# Shaping a nanobody against a TetR family regulator

A glutamine projects from a helix in the middle of this binding site, with acidic residues on one side and small alanines on the other. The target is a TetR family transcriptional regulator from Actinomycetes, and the binder is a nanobody. All structures and binding outcomes here come from a prediction model, not from measurement.

Target sequence: MRREELLDAAEDLLCDQGSQALTLAAVAERAGCSKGGLLYHFSSKEALIKGMVERLIEDFDQLIAAQGHDTYTKNYLAATFAAVQSGRLRRWAVVTGASGNLYLLAPLRVAMARWHREGLGSEPDPAAAQIVRLACEGLWDVATHDPDLYDDDHYAELKRRLLDLLPA

Starting nanobody: QVQLVESGGGLVQAGGSLRLSCAASGSSFSSYTMGWYRQAPGKQRDFLAVILRSFDPYYADSVKGRFTISRDNAKNTAYLQMNSLKVEDTAVYYCAAITVKPKTKVYWGQGTQVTVSS

Modelled complex:
Amino acid sequence: MRREELLDAAEDLLCDQGSQALTLAAVAERAGCSKGGLLYHFSSKEALIKGMVERLIEDFDQLIAAQGHDTYTKNYLAATFAAVQSGRLRRWAVVTGASGNLYLLAPLRVAMARWHREGLGSEPDPAAAQIVRLACEGLWDVATHDPDLYDDDHYAELKRRLLDLLPA
Amino acid sequence: QVQLVESGGGLVQAGGSLRLSCAASGSSFSSYTMGWYRQAPGKQRDFLAVILRSFDPYYADSVKGRFTISRDNAKNTAYLQMNSLKVEDTAVYYCAAITVKPKTKVYWGQGTQVTVSS
Repeated sequence: MRREELLDAAEDLLCDQGSQALTLAAVAERAGCSKGGLLYHFSSKEALIKGMVERLIEDFDQLIAAQGHDTYTKNYLAATFAAVQSGRLRRWAVVTGASGNLYLLAPLRVAMARWHREGLGSEPDPAAAQIVRLACEGLWDVATHDPDLYDDDHYAELKRRLLDLLPA
Repeated sequence: QVQLVESGGGLVQAGGSLRLSCAASGSSFSSYTMGWYRQAPGKQRDFLAVILRSFDPYYADSVKGRFTISRDNAKNTAYLQMNSLKVEDTAVYYCAAITVKPKTKVYWGQGTQVTVSS
């Protein structure tokens, strides 16, 4: 049983049944593997949660890298708007909310600091880049707590206005 | 590490459909995010779509609703289904494989020509 399939089963279990349903036995059952097969990849529930958090971070970094714009901030902006308007926003919220232990969120806090600082010295206007990145962090918070606050037209206008703050 | 070969391009009339394939060889296809891009003559390469390892797709606004990205990890292949094609879709289409571990790397295919005639 591959590591990615175990993470998929864990995310599905969280989305379907909530954090109290997340046990190693339940994940193994949903994935169709033995507990020993699961333990080969994840030694504890904490390791499993950390793995899910780390995968979300890697997936977002891959989405940023895929955007193809000429600066990191433009890629980060595009990736943020793609992610918050996607069906994956709920999975992000559920996985990050499943941690009752701030230690398990440490990889996310490290990643957030990196996203804020990445390539800032190479930006044509570092101050504008910081403003746009902070706005994106705020959008994640708003979208997570009130996903219906903005419609698609409002998202499109916000993205355009934020992009206009950055040099061409 | 990974080599990508696009196929399925060609000439099609406006309103028509094409399905592009991206066959991967080399290591660990299932660990990559797969993407499709295009470049018209004299223009920058444009992002079209990406599909994550989790099978979540993301699309550029210009193609949303018309194009569908998918992947088959058993066949080490990514696909782009293109419907309702327009003359403006004429370009060379590129597949990419993206990883961020240990470092961010993007591996590109050689491209396949799509020409949409009116």

Numbering runs sequentially along each chain and follows no antibody scheme. The central glutamine is target Q62, contacted at the start by the binder's CDR1 and CDR3 loops. CDR2 stretches from target E58 and D59 across to R88, while framework residues Y37 and F47 cover target A66. Every substitution is made in the binder, and each candidate is built on and compared with the best design so far.

## V100T and V106I

Both positions are in CDR3. V100 lies against target E58, D61 and Q62, while V106 makes no lasting contact. Predicted binding is stronger, and both substitutions are carried forward.

T100 stays against D61 and Q62 but leaves E58, and I106 just grazes target A65. Threonine is about the size of valine, and its hydroxyl may suit these polar neighbors better. The contacts change little, however, and neither substitution can be credited alone.

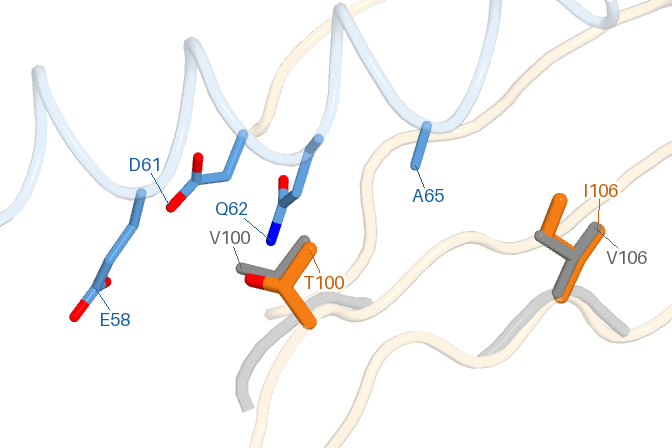
V100T and V106I beside target E58, D61, Q62 and A65, with old side chains in gray, new ones in orange and target residues in blue. Each close-up shows one of several predicted models, with close polar atoms joined by dashes; only those that persist from model to model count as bonds in the text.

## T33R

T33, in CDR1, rests against target Q62 and hydrogen-bonds to it. With arginine here, the nanobody is far less likely to bind, by the model, and T33 stays.

The model cannot place this candidate on the target with confidence, so there are no new contacts to interpret. A long, charged side chain may simply not fit where threonine meets Q62.

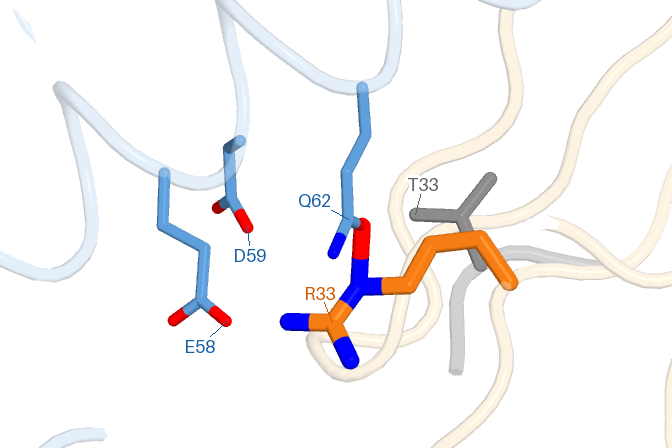
T33R with target E58, D59 and Q62.

## R53Y and T100I

R53, in CDR2, forms salt bridges with target E58 and D59, and T100 touches D61 and Q62. Predicted binding is about the same, so neither substitution is kept.

Y53 hydrogen-bonds to E58 and lies against E58 and Q62, while I100 keeps the threonine's partners. Binder D56 now sits near the like charge of target D59. The salt bridges appear replaceable, although the two substitutions could be offsetting each other.

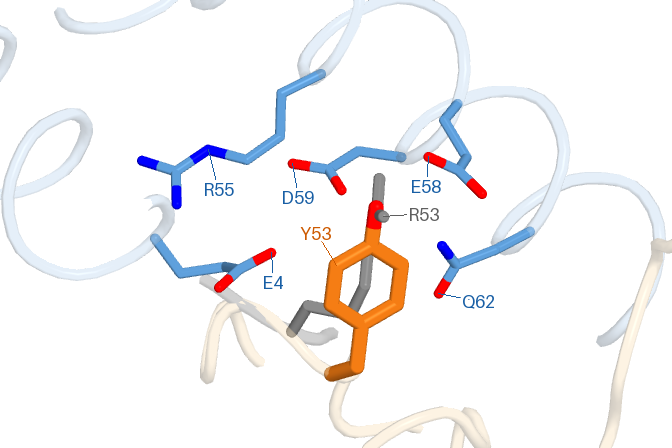
R53Y with target E4, R55, E58, D59 and Q62.

## Y58W

Binder Y58, in CDR2, nestles against target L63, A82 and S86. The tryptophan candidate is expected to be a weaker binder and is set aside.

W58 keeps these contacts and also reaches A83, so lost contacts do not explain the result. The larger ring may sit less comfortably in a space that suits tyrosine.

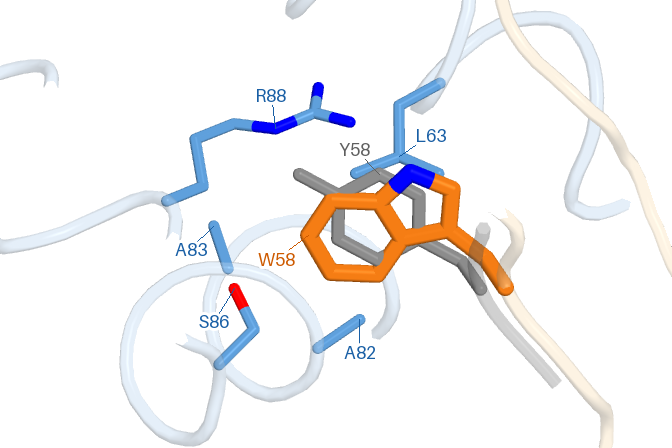
Y58W with target L63, A82, A83, S86 and R88.

## R53L and S54H

R53 pairs with target E58 and D59, while its CDR2 neighbor S54 only skims D8, R55, D59 and R88. The calculation has no real preference, and the best design so far stands.

L53 gives up the salt bridges and leans on Q62. H54 hydrogen-bonds to target E4 and touches E4 and R55. Elsewhere in the loop, L52 shifts from D59 to Q62, and F55 comes against target R88 as D56 loses its hold there. The gains and losses plausibly cancel.

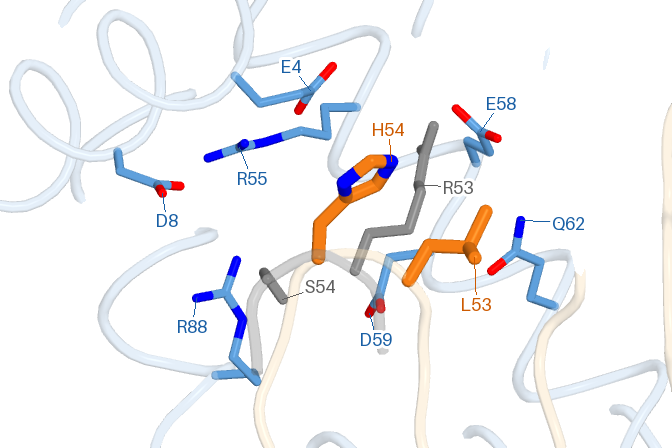
R53L and S54H with target E4, D8, R55, E58, D59, Q62 and R88.

## T33Y

Tyrosine replaces the threonine that touches and hydrogen-bonds to target Q62. Predicted binding is much weaker, and the substitution is dropped.

Y33 still touches Q62, but its hydrogen bonds go to target D59, including its backbone. Binder R53 loses its salt bridge to D59, and binder D56 ends up near that same acid. As with arginine, the likely problem is too much bulk beside Q62, which the new hydrogen bonds do not offset.

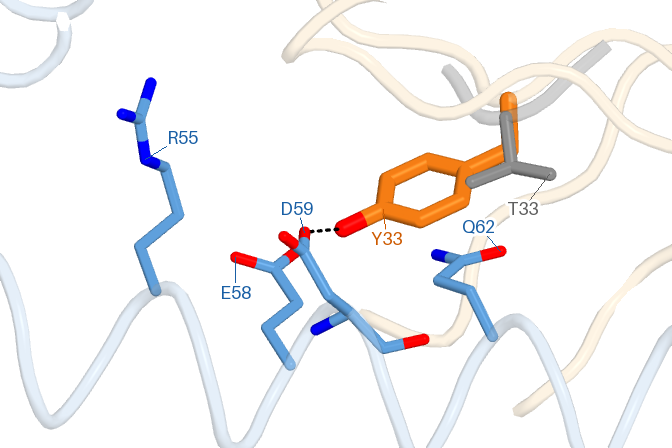
T33Y with target R55, E58, D59 and Q62.

## Y58L and T99L

Y58 covers target L63, A82 and S86, while T99 in CDR3 only brushes Q62. This pair is strongly disfavored by the calculation and goes no further.

L58 retains L63 and A82 but falls short of S86, and L99 remains marginal. CDR2 rearranges: L52 moves from target D59 to L63, R53 meets R55, S54 gains a backbone hydrogen bond with D59, and D56 rests less closely on R88. Losing the aromatic ring is a plausible cause, though T99L may contribute.

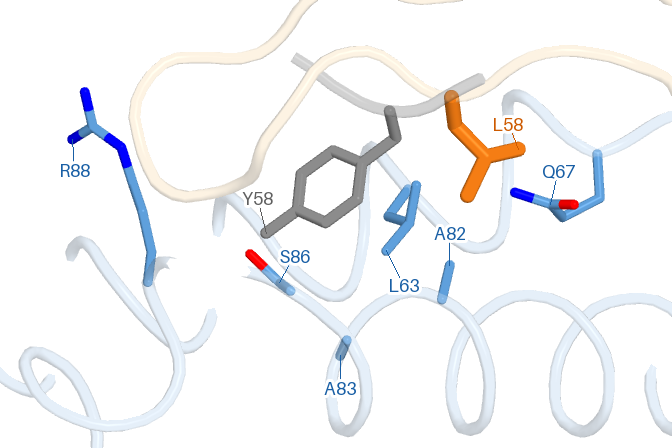
Y58L with target L63, Q67, A82, A83, S86 and R88.

## V50G

In the best design so far, V50 of CDR2 makes only light contact with target L63 and A66. Glycine makes the nanobody less likely to bind, by the model, so valine remains.

G50 has no lasting target contact, although binder T33 gains a backbone hydrogen bond with Q62. Valine may fill space and support neighboring side chains, whereas glycine would leave a gap and loosen the strand.

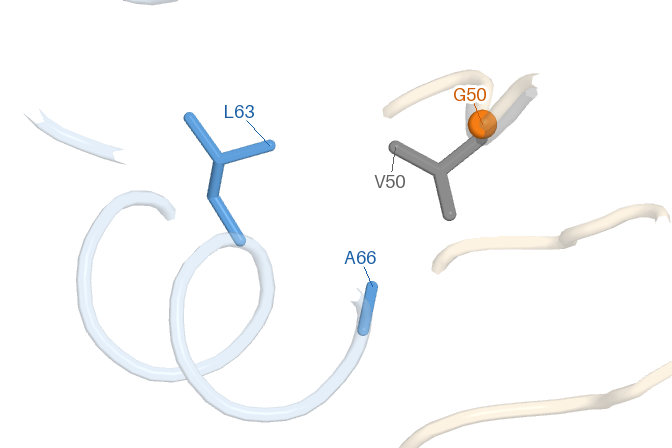
V50G with target L63 and A66.

## T33Q and S54N

T33 holds target Q62, and S54 sits loosely near D8, R55, D59 and R88. The candidate is expected to be a much weaker binder, and both substitutions are discarded.

Q33 still touches and hydrogen-bonds to Q62, and N54 only grazes D8, E11, R55 and R88. These contacts do not account for the drop. It fits the poor showing of other long side chains at position 33, but S54N cannot be ruled out.

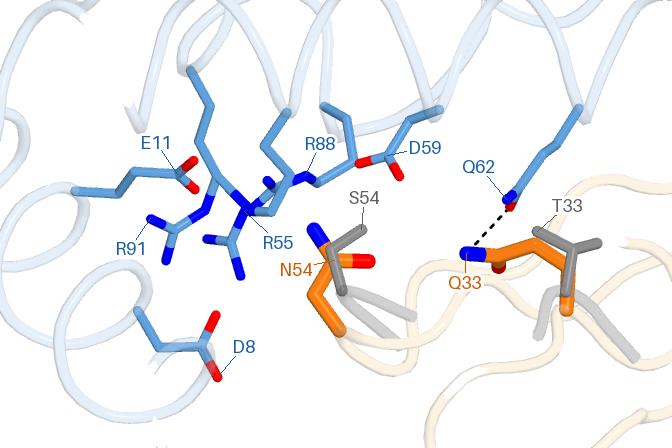
T33Q and S54N with target D8, E11, R55, D59, Q62, R88 and R91.

## S30T

S30, in CDR1, hydrogen-bonds to target R2. Threonine leaves predicted binding essentially unchanged and is not adopted.

T30 makes no persistent contact with the target. The bond to R2 therefore seems to contribute little, as is common for exposed hydrogen bonds that compete with water.

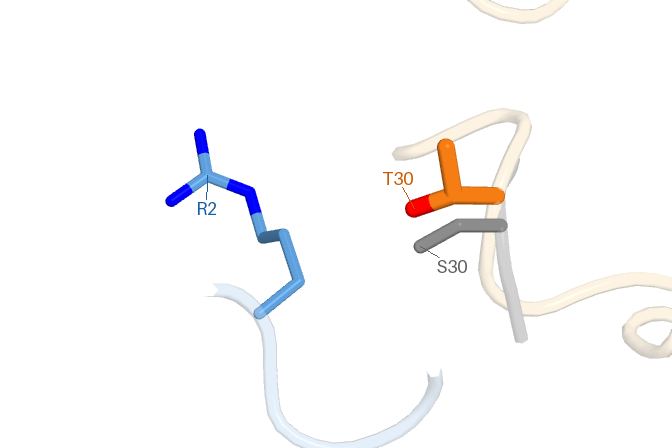
S30T with target R2.

## R53M and Y58I

These substitutions replace the arginine paired with target E58 and D59 and the tyrosine against L63, A82 and S86. Predicted binding is weaker, and neither is retained.

M53 turns toward target E4 and R55 and makes a backbone hydrogen bond with D59, which binder S54 and F55 also contact. I58, like leucine, misses S86. Because other candidates tolerate losing R53, the missing ring is the likelier cause, though this pair does not isolate it.

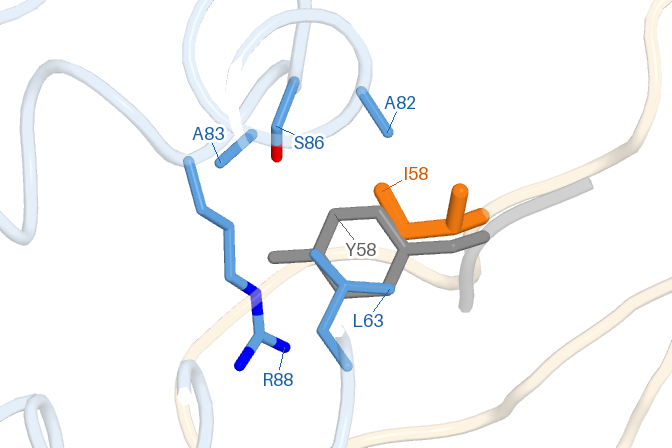
Y58I with target L63, A82, A83, S86 and R88.

## D56E

D56, in CDR2, lies against target R88 and forms a salt bridge with it. The glutamate version is about as likely to bind, by the model, so the best design so far is unchanged.

E56 still rests on R88, but hydrogen bonds to the backbone of target G87 and R88 replace the salt bridge. This looks like an even exchange of polar interactions.

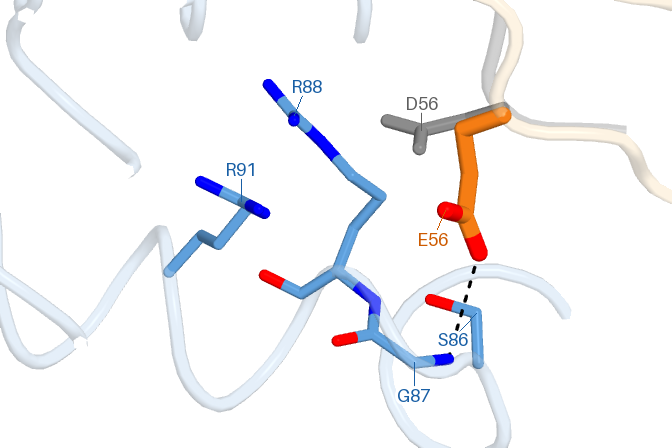
D56E with target S86, G87, R88 and R91.

## D56R and Y58L

D56 pairs with target R88, and Y58 spans L63, A82 and S86. The calculation heavily disfavors this combination, which is left behind.

R56 forms salt bridges with target E11 and D59 and touches R88, but brings its positive charge close to R55 and R88. L58 contacts L63 and R88, losing A82 and S86. Binder R53 also loses its bridge to D59, and K101 loosens against target E58. Repulsion may hurt, but the other candidate with Y58L also does badly, so the effect of R56 is uncertain.

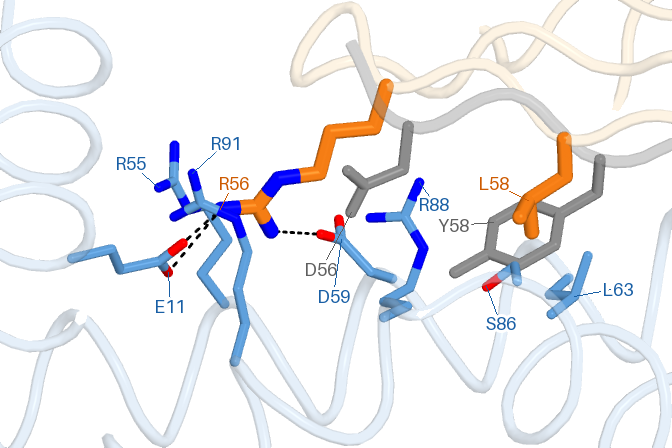
D56R and Y58L with target E11, R55, D59, L63, S86, R88 and R91.

## D56L

Leucine replaces the aspartate that is salt-bridged to target R88. This candidate is expected to be a stronger binder and becomes the best design so far.

L56 lies against R88, whose long hydrocarbon stem can accommodate a nonpolar partner. Binder L52 and R53 now contact target Q62, with R53 adding a backbone hydrogen bond there and releasing D59. Removing a negative charge near target D59 may let the loop settle closer to Q62, an option that glutamate would not offer.

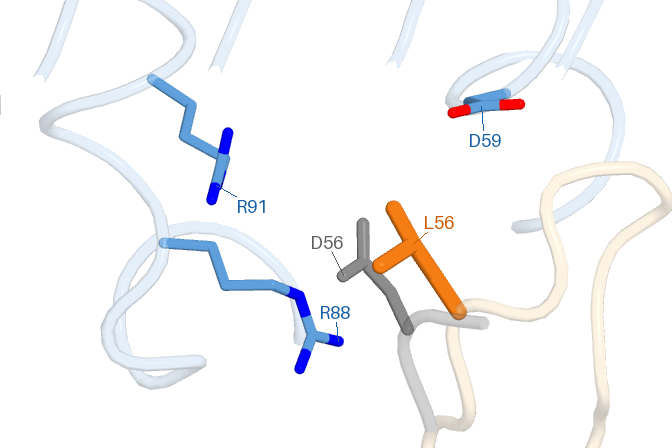
D56L with target D59, R88 and R91.

## S54Y

With L56 in place, S54 hydrogen-bonds to target D59. Predicted binding is weaker with tyrosine, so serine is kept.

Y54 also bonds to D59 and spreads across E4, R55 and D59, while binder R53 gains a salt bridge with target E4. However, R53 loses its contacts with Q62, and T33 no longer sits snugly against it. The ring seems to draw the loop outward, trading central contacts for peripheral ones.

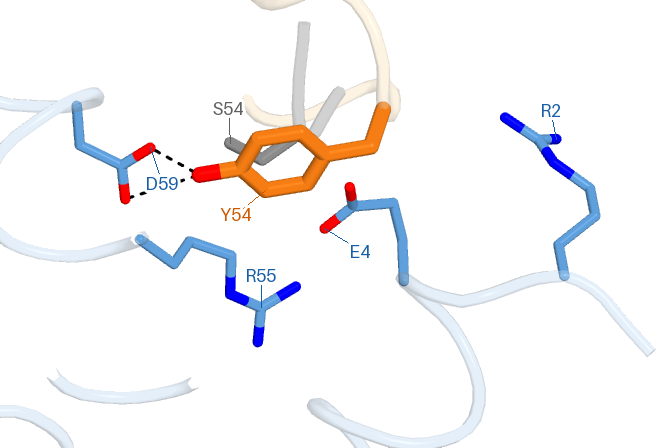
S54Y with target R2, E4, R55 and D59.

## R53T

R53 now forms a salt bridge with target E58, touches Q62 and makes a backbone hydrogen bond with it. Threonine is favored by the calculation and is carried forward.

T53 gives up E58, preserves both interactions with Q62 and adds a side-chain hydrogen bond to it. A short hydroxyl-bearing residue probably engages the glutamine with less loss of flexibility than arginine does. Tyrosine and leucine also reach Q62 in earlier candidates, but without that bond.

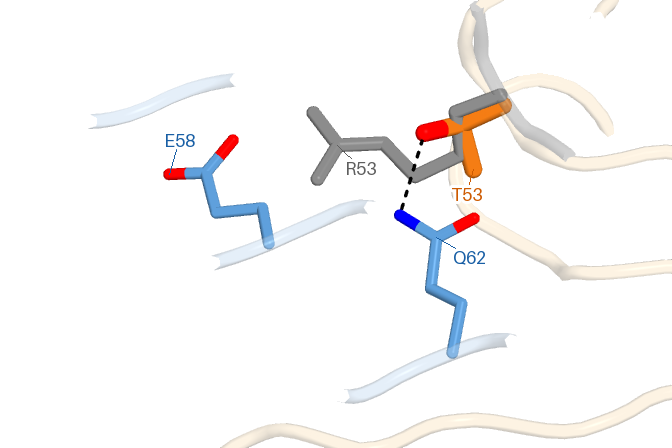
R53T with target E58 and Q62.

## The resulting design

The best design overall carries R53T, D56L, V100T and V106I. Its predicted binding is much stronger than that of the starting nanobody, and its interface is modelled with confidence.

Final nanobody: QVQLVESGGGLVQAGGSLRLSCAASGSSFSSYTMGWYRQAPGKQRDFLAVILTSFLPYYADSVKGRFTISRDNAKNTAYLQMNSLKVEDTAVYYCAAITTKPKTKIYWGQGTQVTVSS

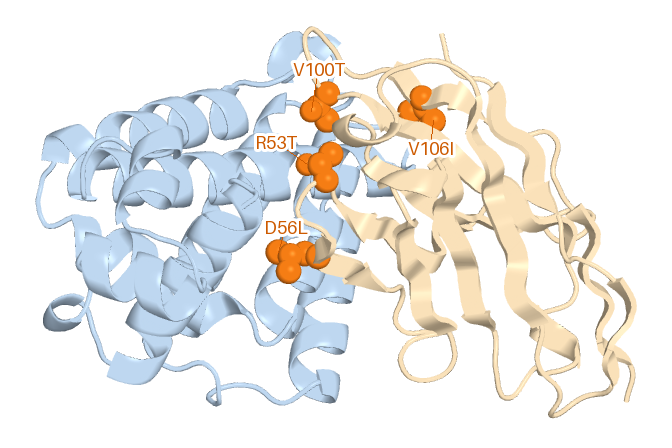
The whole final complex, with the target in pale blue, the binder in pale orange and side chains that differ from the start as orange spheres.

## What this target wants from a binder

The predictions favor a close fit around target Q62. Small hydroxyl-bearing side chains at binder positions 33 and 53 hydrogen-bond to it, with L52 and T100 alongside. S54 bonds to target D59, and K101 supplies a salt bridge to E58.

Beside this polar center, the model favors nonpolar and aromatic contacts. Tyrosine is the best residue tried at binder position 58, against target L63, A82 and S86. Leucine at 56 suits target R88, which also makes a backbone hydrogen bond with binder P57. Binder Y37, F47, V50 and I98 surround target A66, though of these only V50 is probed.

The calculations argue against longer side chains at position 33, glycine at 50, tyrosine at 54 and replacing the tyrosine at 58. Arginine at 56 is suspect but is never tested alone. Salt bridges at 53 and 56 are not worth preserving for their own sake, since predicted binding improves when leucine and threonine take over and the contacts gather around Q62.